# Designing a nanobody against a HicB-like antitoxin

The target is the HicB-like antitoxin of toxin-antitoxin system domain-containing protein from the Terrabacteria group.

Target sequence: MTLREKIHATVYPGDQSGYVAECEEFAIVTQGQTLDEIMQNLSEAIALYLEDEDLNQLQVVAQPSIIVTFELVPQYA

Starting nanobody, numbered sequentially along the chain: EVQLVESGGGLVQPGGSLRLSCAASGFTLSEHVMYWVRQAPGKGLEWVSEIFGRRGRTKYPDSVKGRFTISRDNAKNTLYLQMNSLRPEDTAVYYCAKRAPGGPRHAFDYRGQGTLVTVSS

Every structure and binding effect here is a computed prediction, not a measurement.

## CDR2 and the neighboring loops

With E50->I + G53->E, predicted binding gets far worse. Both binder positions originally just graze the target, E50 at A27 and G53 at E22 and V29, and the variant has no reliable placement. A glutamate at 53 may crowd the surface and repel target E22, though the two substitutions are not separated here.

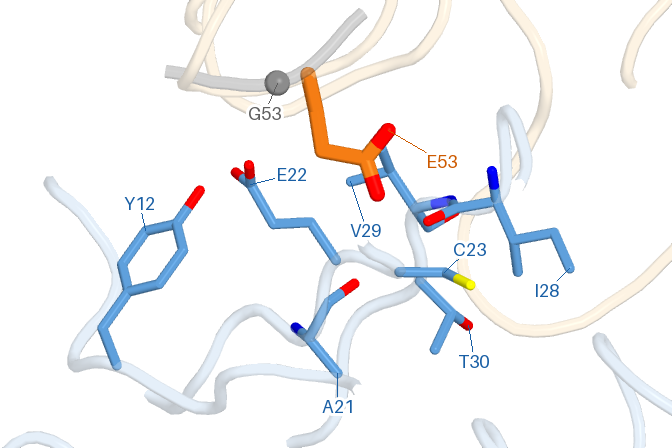
G53->E laid onto the earlier pose near target E22 and V29, with the old side chain gray, the new one orange and target residues blue. Only one of the repeated predictions is pictured each time, with dashes for its possible hydrogen bonds; the text goes by what most predictions agree on, which may be fewer bonds.

After H32->Y + G102->M, the modeled interface is about as stable as before, and the starting design is kept. Binder Y32 lies against target Q31, as the histidine does. Binder G102 only skims target A45 and L48, whereas methionine packs along that helix at N41, E44, A45 and L48. The added contact brings no net gain in this pairing.

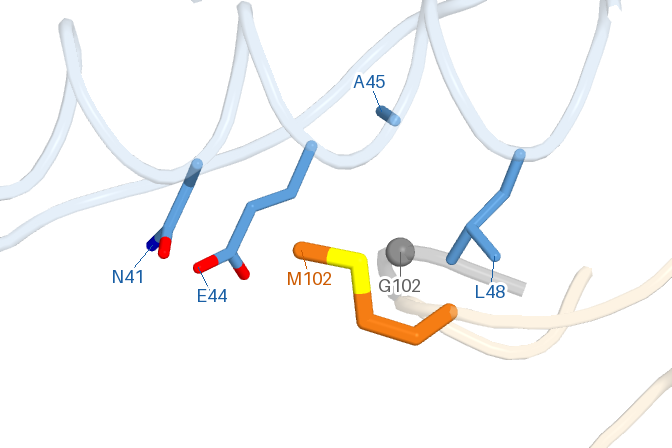
G102->M beside target N41, E44, A45 and L48.

In silico, the affinity of the F52->Q + R54->L variant declines sharply, and its position on the target becomes uncertain. In the starting binder, F52 rests on target F26 and A27. Binder R54 packs against target Y12, forms a salt bridge with E71 and hydrogen-bonds through its backbone to E22. Losing either the aromatic ring or the positive charge could be responsible.

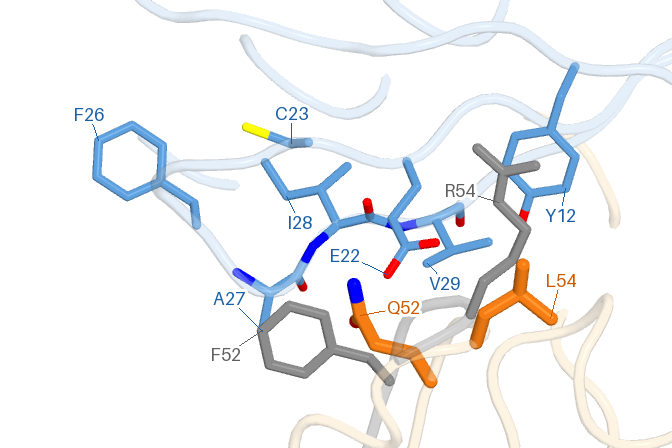
F52->Q + R54->L near target Y12, E22, F26 and A27.

Modeling places R54->Y far below the best design so far, with no dependable binding geometry. Tyrosine could in principle pack against target Y12, but it cannot form a salt bridge with E71. This single substitution suggests that the site needs arginine's charge or flexible reach.

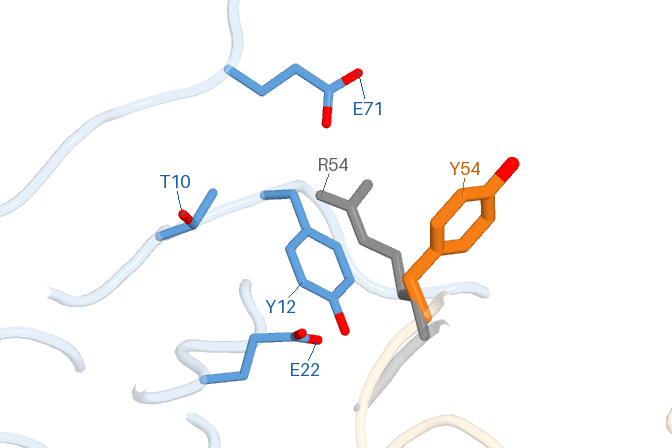
R54->Y among target T10, Y12, E22 and E71.

The change R54->G + R99->Y leaves the binder's predicted hold far looser, with no clear docking position. It removes both the arginine that pairs with target E71 and the one that hydrogen-bonds to the backbone of target A27. Losing R54 may be explanation enough, so the result says little about position 99.

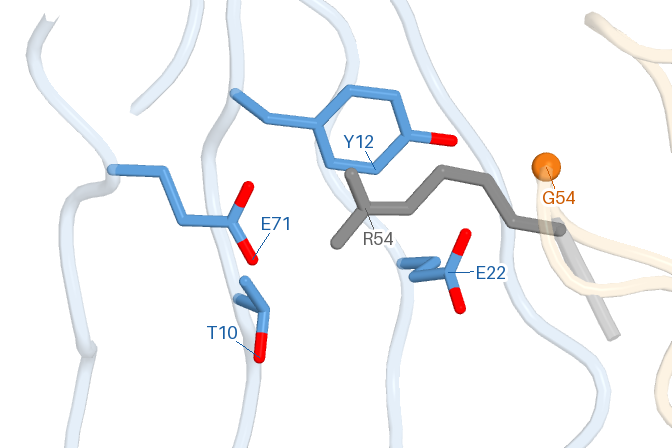
R54->G with target T10, Y12, E22 and E71.

## CDR3 and the target helix

When it comes to G102->M + R105->P, predicted binding gets far better, and both substitutions are carried forward. Binder M102 again covers target N41, E44, A45 and L48, while P105 keeps the arginine's contact with target Y49 and adds E53. Elsewhere, binder V33 gains target I28 and binder R99 gains Y49, while binder E31 and P104 lose G14 and D52, respectively.

Methionine's flexible, nonpolar chain plausibly suits the helix face, and proline may stiffen the loop in a useful shape. Since G102->M gives no gain alongside H32->Y, its partner seems to matter, but neither substitution is tested alone.

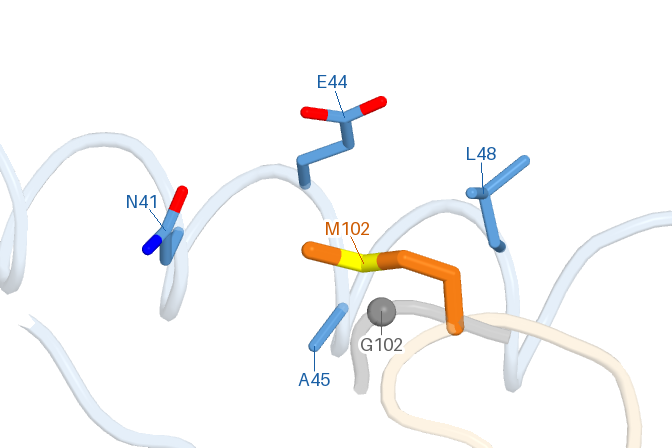
G102->M against target N41, E44, A45 and L48.

## CDR1, CDR2 and the target's strands and loops

The modeled interface after K59->L is less stable than that of the best design so far. Binder K59 only brushes target E25 and F26, and leucine makes no lasting contact. Binder E31 and H32 gain contacts with target G14 and Q31, but these do not compensate. The lysine may offer a longer-range attraction to this acidic loop.

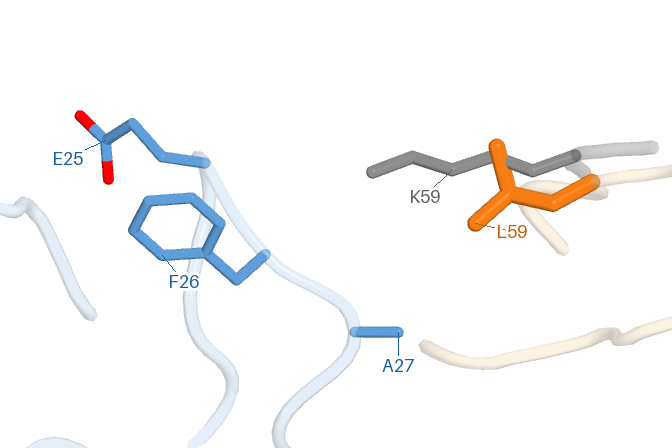
K59->L near target E25, F26 and A27.

Computed affinity falls steeply for S30->T + G53->E, and no trustworthy pose emerges. Binder S30 has no steady contact to lose, whereas G53 sits close to target E22 and V29. Suspicion again falls on the glutamate, although it is not isolated.

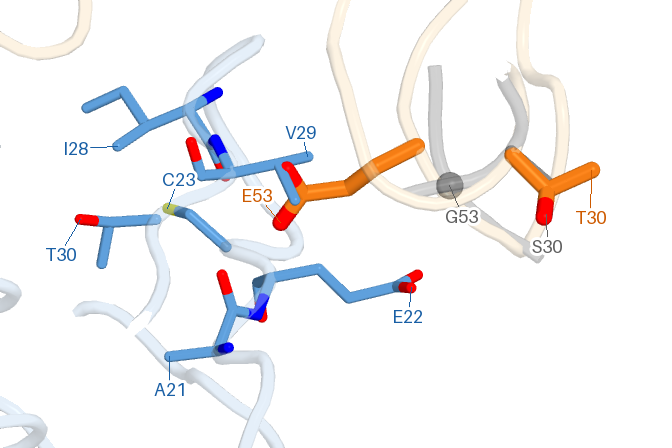
S30->T + G53->E laid onto the earlier pose, near target E22, I28 and V29.

The prediction puts T28->E + F52->R far below the best design so far. Binder T28 lightly touches target D15, so glutamate there brings two negative charges together. Binder R52 keeps the packing on target F26 and A27 and adds hydrogen bonds to the backbone of E24 and F26, while binder E50 also meets A27. Charge repulsion, loss of the ring, or both could outweigh these gains.

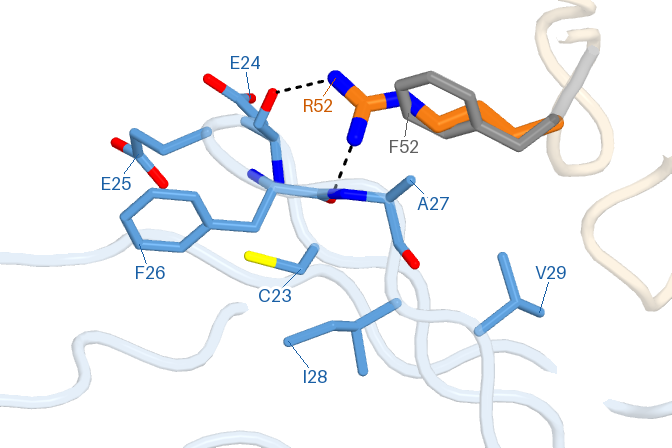
F52->R beside target E24, F26 and A27.

With F52->R alone, the predicted hold is looser, though less drastically so. The arginine makes the same contacts, and binder R54 and R99 gain hydrogen bonds, but binder R57 loses its bond to the backbone of target E24. Phenylalanine probably fits this patch better without disturbing R57. The milder loss suggests that T28->E adds its own penalty in the preceding variant.

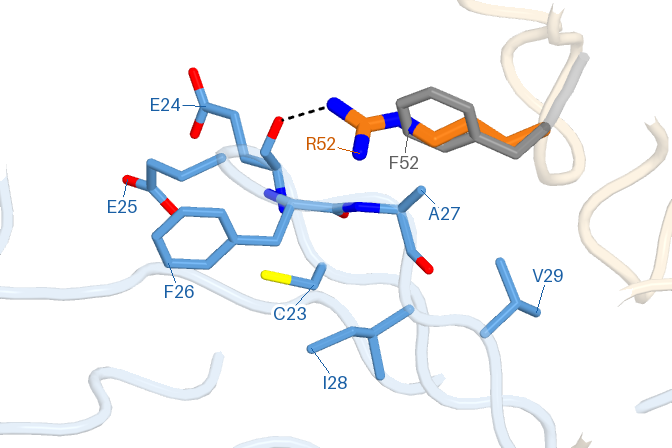
F52->R with target E24, E25, F26 and A27.

## CDR3 near target L48 and Y49

With G103->A, predicted binding gets worse. Binder G103 skims target L48 and Y49, and alanine skims only L48. Binder V33 loses target A27 and I28, R99 trades target Y49 for a hydrogen bond to A27, and P104 regains target D52. Such widespread effects from one methyl group suggest that glycine permits a loop shape that alanine disfavors.

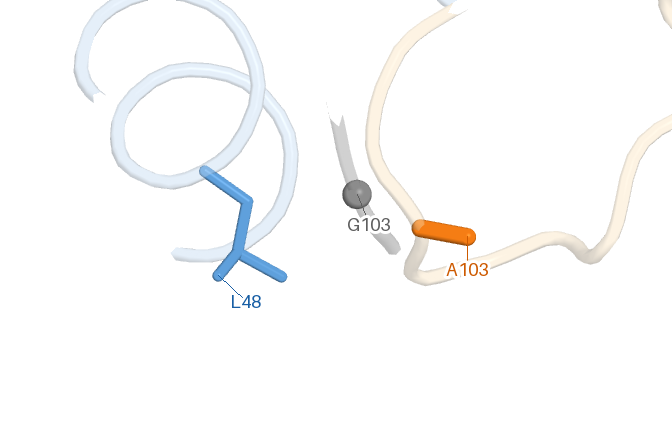
G103->A next to target L48.

After P105->I, the interface is predicted to be less stable. Isoleucine keeps target Y49 and E53 and adds D52. However, binder V33 loses target A27 and I28 and binder F52 loses F26, even as E31 and H32 gain contacts. Proline's value may lie in restraining the backbone, which isoleucine does less well.

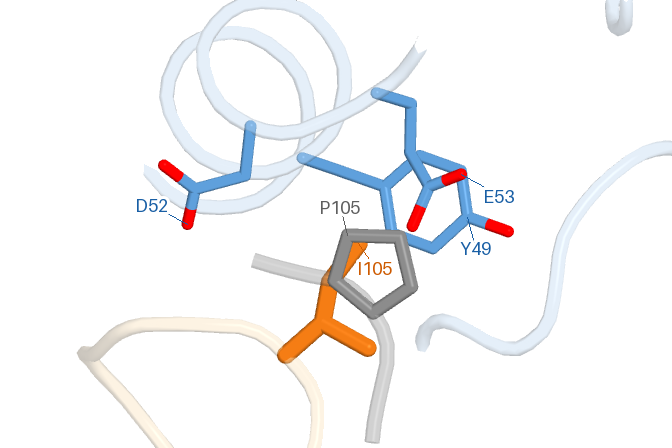
P105->I beside target Y49, D52 and E53.

## The surface around target V29

In silico, the affinity of V33->W + R57->K drops greatly, and the binder finds no convincing placement. Binder V33 normally fits against target A27, I28 and V29, while R57 packs against target E24 and hydrogen-bonds to the backbone of C23 and E24. Tryptophan may be too large, and lysine offers fewer hydrogen bonds than arginine, but their effects cannot be separated.

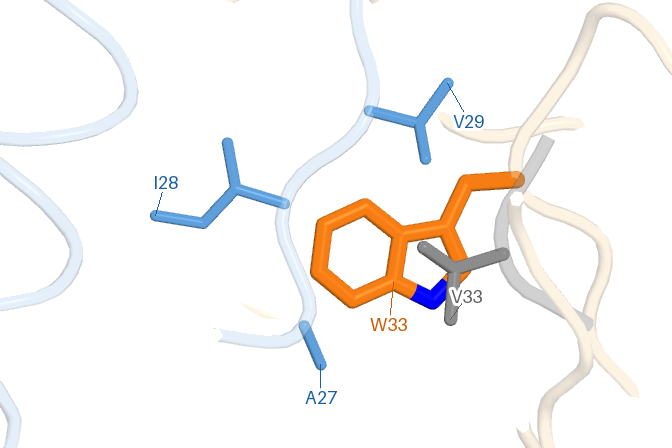
V33->W with target A27, I28 and V29.

Modeling ranks G53->I far below the best design so far, again without a settled pose. Isoleucine is uncharged, so repulsion from target E22 cannot explain every loss at this binder position. A lack of room beside target E22 and V29, or a backbone shape that requires glycine, would fit all three variants.

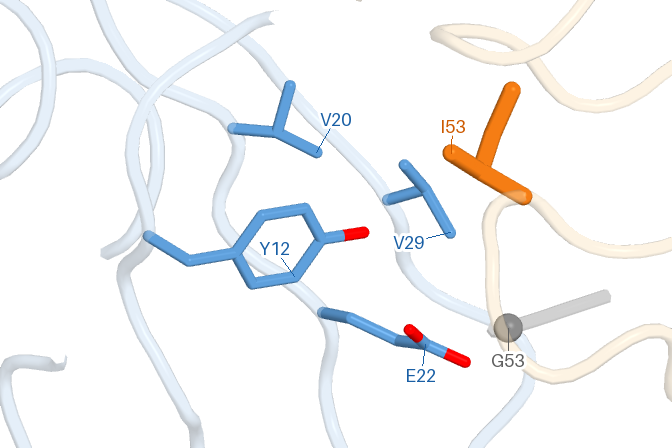
G53->I among target Y12, V20, E22 and V29.

## CDR3 between strand and helix

The change M102->L loosens the binder's predicted hold. Leucine retains target N41, E44 and A45 but misses L48. Binder V33 and F52 also lose some packing, while E31 and H32 gain contacts. Both side chains are hydrophobic, so methionine's longer, unbranched shape is the likely advantage.

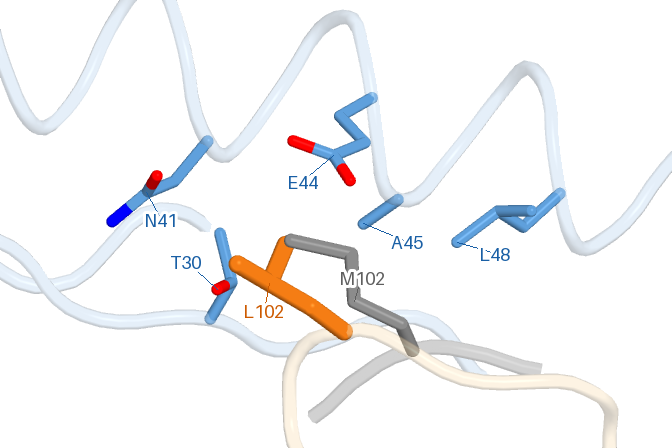
M102->L against target N41, E44, A45 and L48.

When it comes to R99->G, predicted binding gets better, and the substitution is carried forward. Binder R99 packs against target Y49, whereas glycine has no persistent contact. The gains appear in CDR1, where E31 packs against target G14 and D15 and H32 hydrogen-bonds to target Q31. Removing a bulky side chain may let the binder settle, but similar gains occur in poorer variants, so these contacts do not fully explain the result.

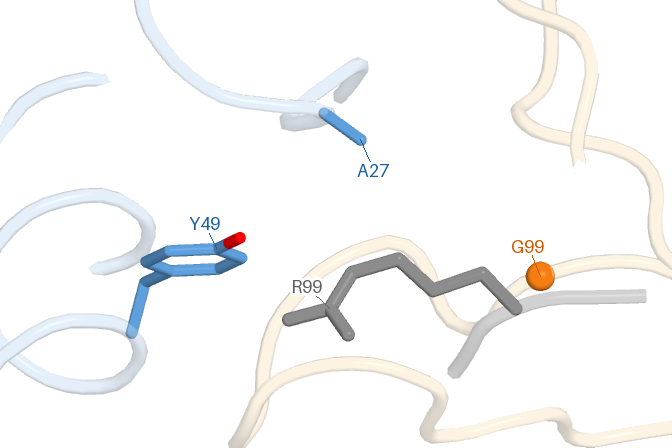
R99->G near target A27 and Y49.

The modeled interface after P101->Y is less stable. Binder P101 packs against target T30 and hydrogen-bonds to it through the backbone. Tyrosine spreads over target V29, T30 and Q31 but lacks that bond, and binder E31 and H32 lose their contacts with Q31. The larger ring appears to displace CDR1, a cost that a new salt bridge from binder R57 to target E24 does not repay.

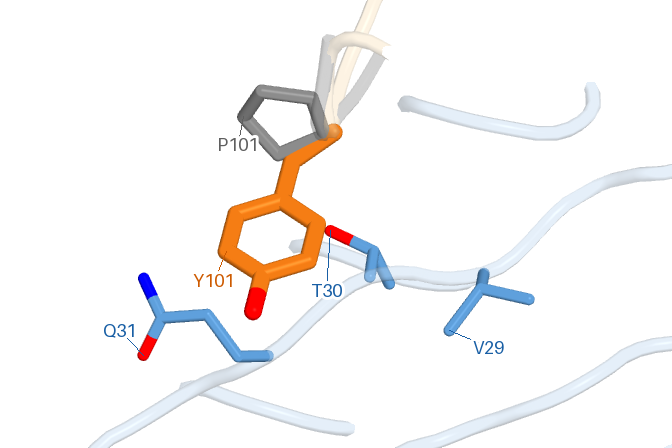
P101->Y beside target V29, T30 and Q31.

## The interface as a whole

The best design overall carries R99->G + G102->M + R105->P and is predicted to bind far better than the starting nanobody, with a confidently modeled interface.

Final sequence: EVQLVESGGGLVQPGGSLRLSCAASGFTLSEHVMYWVRQAPGKGLEWVSEIFGRRGRTKYPDSVKGRFTISRDNAKNTLYLQMNSLRPEDTAVYYCAKGAPMGPPHAFDYRGQGTLVTVSS

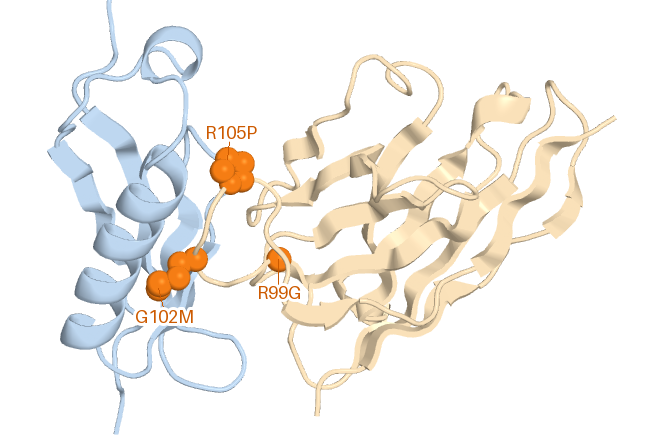
The final complex, with the target pale blue, the binder pale orange and the side chains that differ from the start as orange spheres.

The predictions favor a binder that engages this target with all three loops. In CDR1, E31 and H32 hold target D15 and Q31, and the compact V33 covers A27 and V29. In CDR2, the preference is for aromatic F52 on target F26 and A27, glycine at 53, and R54 reaching target Y12 and E71, with R57 and K59 near the acidic E24 and E25. In CDR3, it is for P101 on target T30, a long, nonpolar M102 along the helix, P105 at target Y49 and E53, and glycines at 99 and 103.

They disfavor added bulk at binder positions 53, 101 and 103, replacement of F52 or R54, and probably a negative charge at 28, next to target D15. Extra contacts at one position are best avoided when they cost the fit of a neighboring loop.